A protein surface that mixes exposed strand backbone, acidic and basic side chains, and small nonpolar patches poses a chemical problem: a binder must cover the nonpolar groups while compensating the polar ones for the water they lose. The target here, a putative Se/S carrier protein-like domain-containing protein from Bacillota, presents such a site to a nanobody.

Target sequence: MPPQSGRLDRCSINERENMRKKEPTLIITFHTTADAIALEKACKEAGRPGRMIPVPRELSAGCGLAWCTSPEHAEVFKDFLRKKGLEWEDFAEILY

Starting nanobody: QGQLVESGGGLVQPGGSLRLSCADAGSTVIIYAMAWYRQAPGKERELVARIIFSVSTNYADFVKGRFTISRDNAKSTLYLQMNSLKPEDTAMYYCARERESSRGEVDYWGQGTRVTVSA

Modelled complex:
């Protein structure tokens, strides 16, 4: 398993272990768990920033998993995911 | 779920200014994009301006620096400041929520607010 690339500062799993400031965060939601797993696999293989998290309570989604990354990556992620033919439900920005 | 409610339209003389507002009631979640479109009588609806999250803005060429799109995330409100208005700007102006979904972008429209620029 590759290390957390670039210390995905907004979405690092290590930040769960400390009190942390919420910041603007891009959340990608999914209709199904299969879609989430496929996106996670593609992103890890391509070294795309972010990680899977439980869907935040601010959002309503088809499955309980969501991809967490930076809003600055939104257009790059849109292009990447479409080129890969992946399925997702929505892009949302929340304080996370 | 929520509705987009536009306001601020009206009758104005050439060279005048208007500020359009669009309230996105019932949600504190910031979606991928919000935009202003317009439709003049007998013409197709066209993009005026778009704002993507808090990252970027895009304007149609005909704006030529006269209009400014902005959003107040705390109030869930989108704005369009329109300056130096011309008769050609006469149209219904629509607010849109532009979701980013793999199954297709889902446009959600407001009811529109009328802008008339006339001597």
């Amino acid at each position: 398993m590759p290390p957390q690339s670039g210390r995905l500062d907004r979405c690092s799993i290590n930040e769960r272990e400390n009190m942390r400031k919420k910041e603007p965060t891009l959340i990608i939601t999914f209709h199904t768990t299969a879609d989430a797993i496929a996106l996670e696999k593609a992103c890890k293989e391509a070294g795309r920033p972010g990680r899977m998290i439980p869907v935040p309570r601010e959002l309503s989604a088809g499955c309980g998993l969501a991809w967490c990354t930076s809003p600055e990556h939104a257009e790059v992620f849109k292009d990447f995911l479409r080129k890969k033919g992946l399925e997702w439900e929505d892009f949302a920005e929340i304080l996370y | 779920q929520g509705q987009l409610v536009e306001s601020g339209g009206g009758l104005v003389q050439p060279g005048g200014s208007l500020r359009l507002s669009c309230a996105d009631a019932g949600s504190t979640v910031i979606i991928y994009a919000m935009a202003w479109y317009r439709q003049a009588p007998g013409k197709e609806r066209e993009l005026v301006a778009r704002i993507i999250f808090s990252v970027s803005t895009n304007y149609a060429d005909f704006v030529k620096g006269r209009f400014t799109i902005s959003r107040d995330n705390a109030k869930s409100t989108l704005y369009l400041q329109m300056n130096s208005l011309k008769p050609e700007d006469t149209a219904m102006y629509y607010c849109a929520r532009e979701r980013e979904s793999s199954r297709g972008e889902v446009d959600y429209w407001g009811q529109g607010t009328r802008v008339t620029v006339s001597a």

All structures and effects on binding described here are computed, not measured. Numbering is sequential along each chain and follows no antibody scheme. Each mutant is built on the running best and compared with it, and residues belong to the binder unless assigned to the target.

## Mutant 1: Y32N/R99N

Y32N/R99N greatly reduces predicted binding. In the starting design, Y32 in CDR1 hydrogen-bonds to target K78 and rests against target F91, while R99 in CDR3 forms a salt bridge with target D90. The shorter, neutral asparagines may fail to reach these partners, but the mutant cannot be placed reliably on the target.

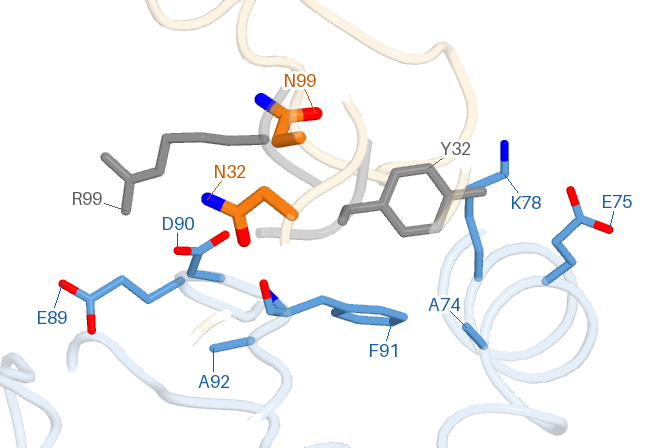
Y32N/R99N is overlaid on the earlier pose near target K78, D90 and F91, with old side chains gray, new ones orange and target residues blue. In every panel, a dashed line is a polar contact in that particular model; some don't hold up in repeat predictions, and the text doesn't count them.

## Mutant 2: V106T

V106T is predicted to be advantageous and gives a new running best. Neither valine nor the similarly shaped but polar threonine makes a stable target contact from this CDR3 position. In CDR2, however, I52 and S56 now meet target E75, and V55 meets target E72, suggesting an indirect effect.

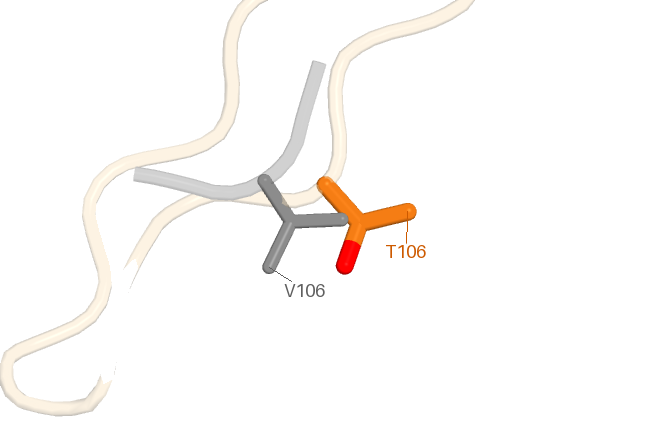
V106T is shown with no target residue near enough to draw.

## Mutant 3: I30V/A33T

With I30V/A33T, the modelled interface improves greatly, and both CDR1 changes are carried forward. The backbone hydrogen bond to target E93 passes from I30 to I31, while the smaller V30 settles against the nonpolar target residues L59 and I94. This shift in register may seat the loop better, despite some lost packing at V29, Y32 and I52. Position 33 has no lasting contact before or after, but its contribution cannot be separated.

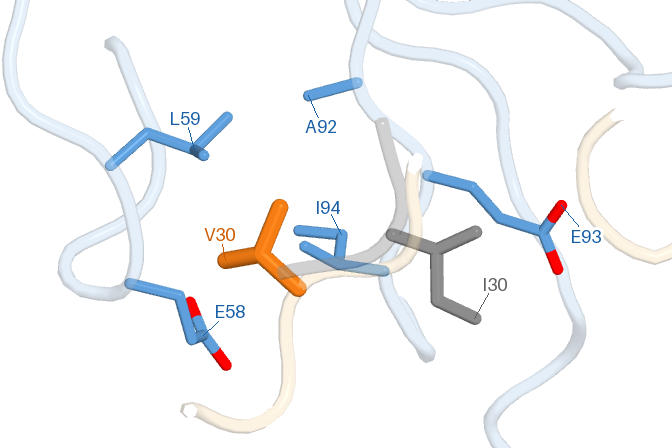
I30V is shown beside target L59, E93 and I94.

## Mutant 4: Y32K

Y32K leaves predicted binding essentially unchanged and is not retained. In the running best, Y32 hydrogen-bonds to target D90 and lies against target A92. Lysine keeps that packing, forms a salt bridge with the same aspartate and bonds to the backbone of target F91. A long side chain with a polar tip appears sufficient.

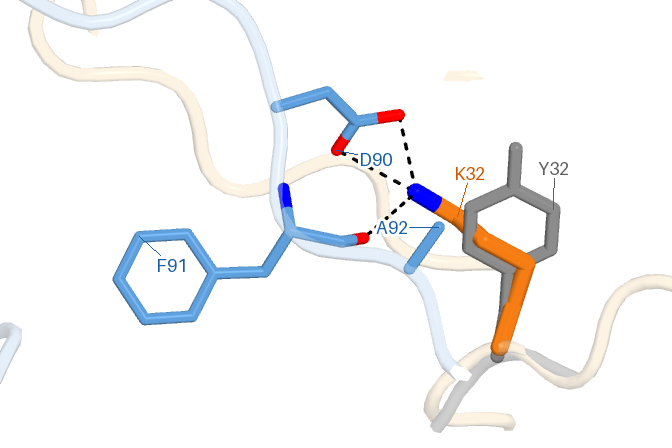
Y32K is shown with target D90, F91 and A92.

## Mutant 5: V30G/S102M

V30G/S102M is predicted to be highly damaging. Glycine gives up the contacts of V30 with target L59 and I94. In CDR3, methionine still touches target W88 but loses the hydrogen bonds that S102 makes to that residue's backbone and to target E87. Either loss could account for the result.

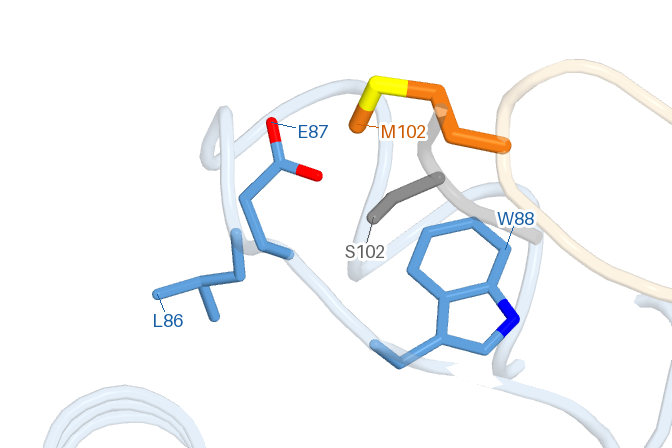
S102M appears beside target L86, E87 and W88.

## Mutant 6: Y32N/S102D

With Y32N/S102D, the modelled interface deteriorates sharply. N32 loses the tyrosine's hold on target D90 and A92. D102 keeps a hydrogen bond to the backbone of target W88 and adds one to target H31, but brings negative charge close to target E87. Binder E100 also approaches target E75, so repulsion may compound the lost contacts.

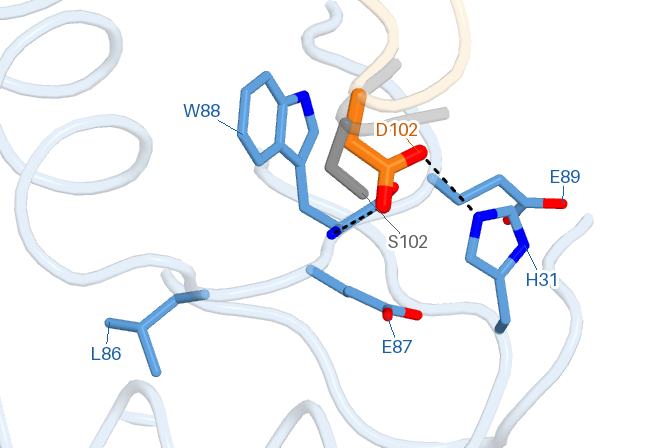
S102D is shown among target H31, E87 and W88.

## Mutant 7: I31T/N58E

I31T/N58E reduces predicted binding. Threonine preserves both the backbone hydrogen bond and the packing of I31 against target E93, and binder position 58 in CDR2 has no persistent contact in either form. The contacts do not explain the decline.

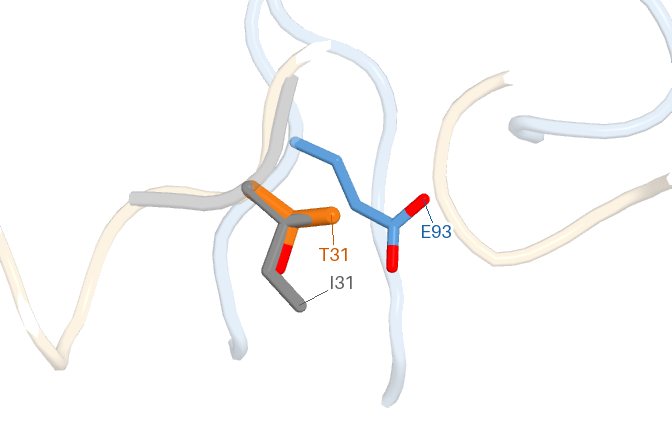
I31T is drawn next to target E93.

## Mutant 8: S101I/S102E

After S101I/S102E, predicted binding is much reduced. S101 rests on target E89, which isoleucine only grazes. E102 loses the serine's hydrogen bonds and places a carboxylate near target E87, while neighboring R103 loses its contacts with target H31 and E87. Added bulk and like-charge repulsion plausibly dislodge this stretch of CDR3.

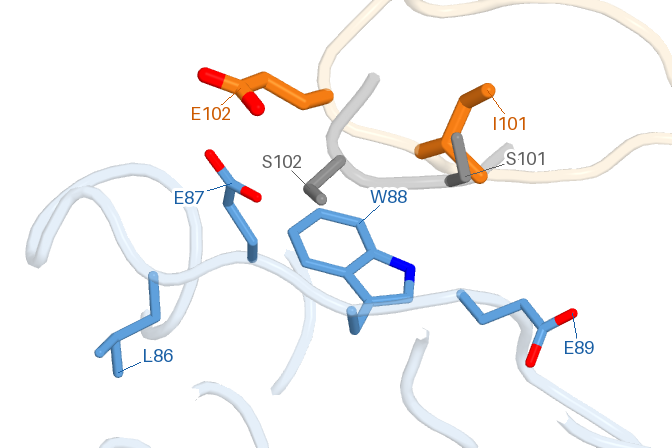
S101I/S102E is shown along target E87, W88 and E89.

## Mutant 9: I31P/S101M

I31P/S101M is predicted to be severely damaging. Proline, which lacks a backbone NH, loses the pairing of I31 with target E93. V30 takes over that bond and leaves target L59 and I94, apparently reversing the earlier register shift. M101 stays against target E89 and gains a backbone hydrogen bond to target R82, so proline is the likelier cause, although it is not tested alone.

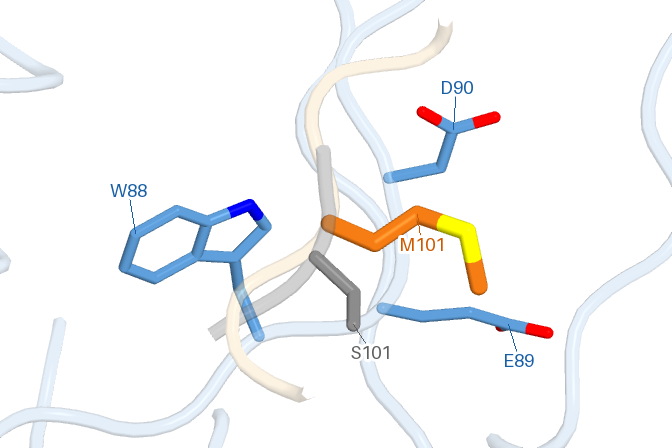
S101M appears with target W88, E89 and D90.

## Mutant 10: S54R/S102R

S54R/S102R makes the modelled interface deteriorate markedly. In CDR2, the hydrogen bonds from S54 to target E93 give way to a salt bridge, and V55 loses target P71 and E72. R102 pairs with target E87 and bonds to the backbone of target L86, but no longer to that of target W88. Complementary charge seems not to compensate for the close fit of the serines.

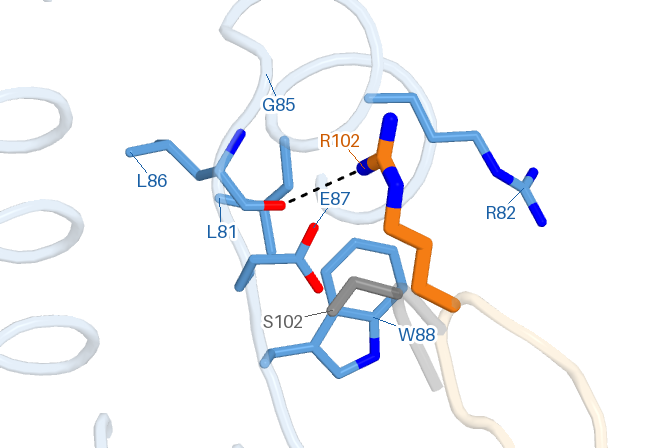
S102R is shown near target R82, L86, E87 and W88.

## Mutant 11: V29L/I31L

With V29L/I31L, predicted binding is strongly reduced. Both CDR1 leucines keep the contacts of the residues they replace, position 29 with target E58 and position 31 with target E93. Losing beta branching could alter the loop's preferred shape, but the contacts themselves offer no explanation.

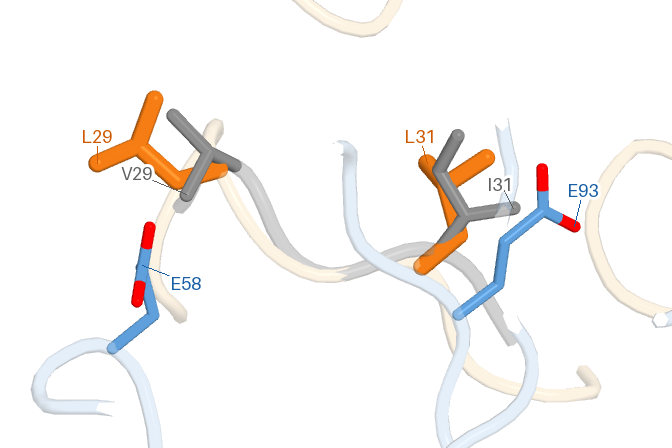
V29L/I31L is drawn with target E58 and E93.

## Mutant 12: V29G/D107T

V29G/D107T improves predicted binding and becomes the running best. Glycine gives up the valine's contact with target E58 and only brushes target E93 and I94, while Y32 gains packing against target D90. Position 107 in CDR3 makes no stable contact either way. A more flexible CDR1 or less negative charge near an acid-rich site might help, but neither change is isolated.

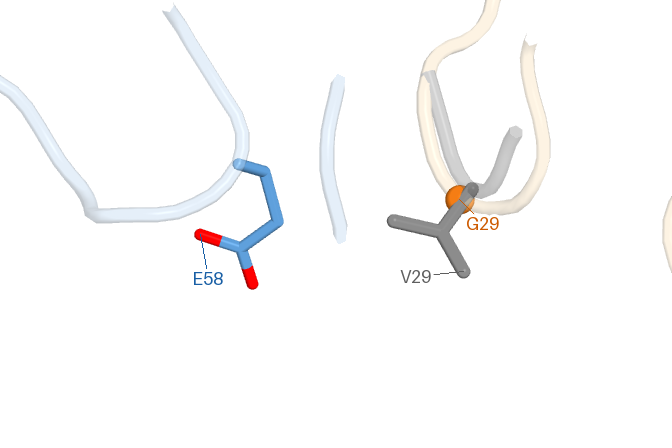
V29G is shown beside target E58.

## Mutant 13: N58E/E105R

N58E/E105R is predicted to be tolerated, without displacing the running best. Neither position engages the target consistently before or after, which fits the neutral outcome. Y32 loses its packing against target D90 at no evident cost.

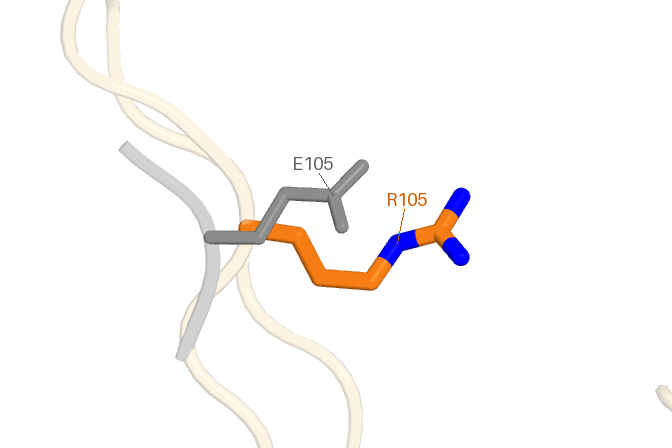
E105R is shown with no target residue within drawing range.

## Mutant 14: I31R/S54R

I31R/S54R sharply reduces predicted binding. Both arginines form salt bridges with target E93, and R31 retains the backbone pairing. However, the hydrogen bonds of S54 disappear, as do the bond from Y32 to target D90 and the contact of V55 with target E72. Two bulky cations converging on one glutamate may disturb the surrounding fit.

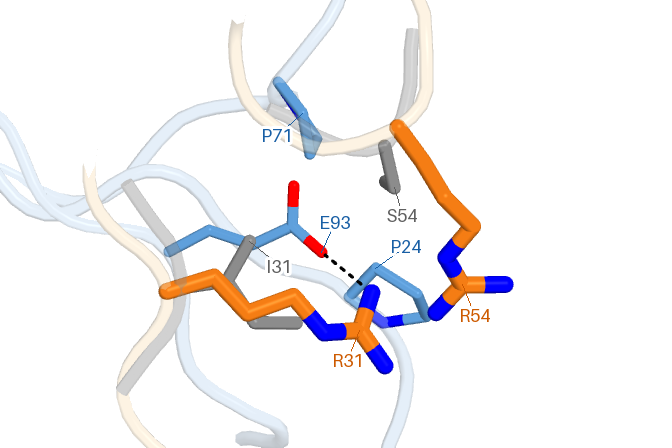
I31R/S54R appears with target P24, P71 and E93.

## Mutant 15: E100L/R103Q

With E100L/R103Q, predicted binding is about the same, and the running best stands. E100 forms salt bridges with target K78 and R82, whereas leucine lies against target K78, W88 and F91 and adds a backbone bond to the last of these. Position 103 exchanges contact with target H31 for a hydrogen bond to target E87. The new interactions in CDR3 appear to balance those lost.

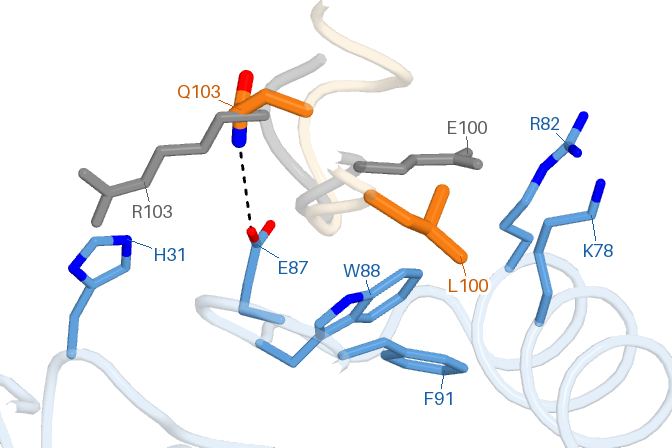
E100L/R103Q is shown among target H31, K78, R82, E87, W88 and F91.

## Mutant 16: R99Y

R99Y is predicted to be tolerated but is not carried forward. The salt bridge with target D90 gives way to a glancing contact, which suggests that this ion pair contributes little net stabilization.

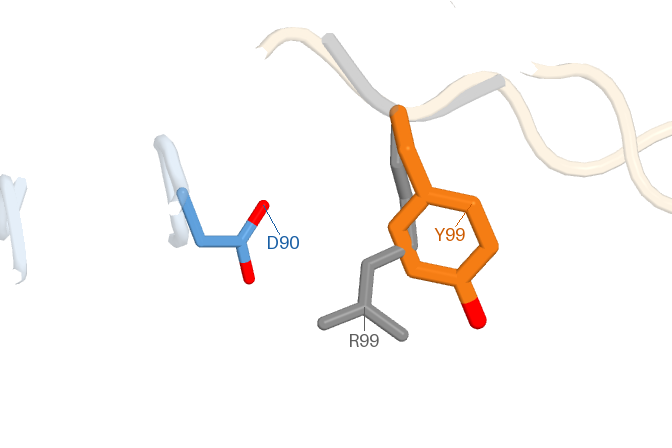
R99Y is drawn beside target D90.

## Mutant 17: V30Y

With V30Y, the modelled interface deteriorates severely. Tyrosine touches target E58, L59 and I94, as valine does, and adds hydrogen bonds to the target backbone. No lost contact explains the result, but the ring may be too large to sit here without strain.

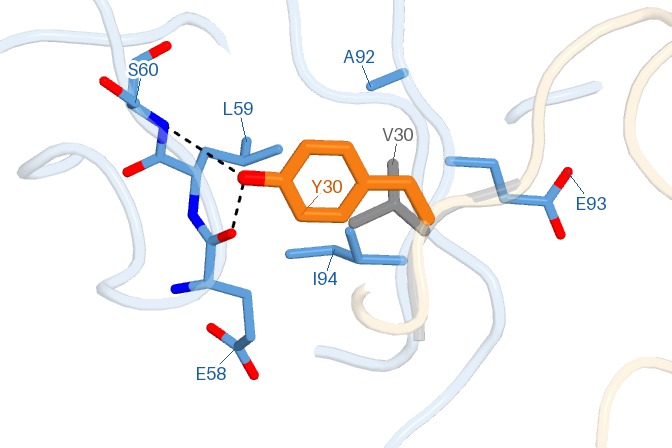
V30Y is shown against target E58, L59 and I94.

## The resulting design

The overall best is mutant 12, which carries V29G/I30V/A33T/V106T/D107T relative to the start. Its predicted binding is greatly improved, and its interface is modelled with confidence.

Final nanobody: QGQLVESGGGLVQPGGSLRLSCADAGSTGVIYTMAWYRQAPGKERELVARIIFSVSTNYADFVKGRFTISRDNAKSTLYLQMNSLKPEDTAMYYCARERESSRGETTYWGQGTRVTVSA

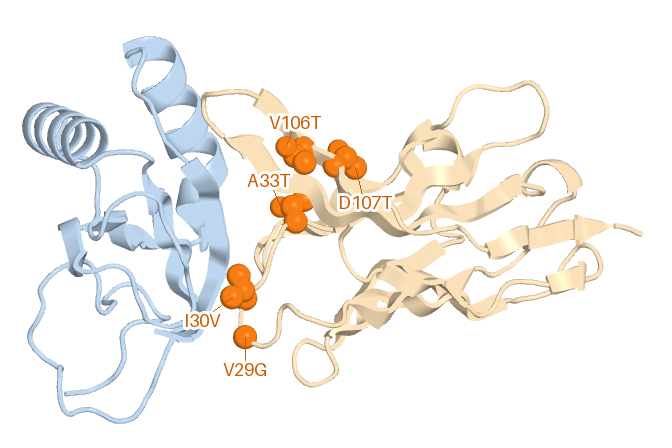
The whole complex shows the target in pale blue, the binder in pale orange and side chains that differ from the start as orange spheres.

The predictions favor a binder that pairs its backbone with the target's at two places, through I31 with target E93 and through S102 with target W88. Nonpolar contacts accompany these bonds. A compact valine at position 30 suits target L59 and I94, and F53, which is never varied, covers target L26, A74 and F91.

Isoleucine at 31 and small hydrogen-bonding serines at 54 and 102 appear preferred, although every replacement at these positions comes with a second change. Position 32 accepts tyrosine or lysine, both long enough to reach target D90, and the charges at 99, 100 and 103 appear replaceable. The predictions argue against a large ring at 30, proline at 31, an acid beside target E87, and arginines that gain a salt bridge at the expense of close hydrogen bonds.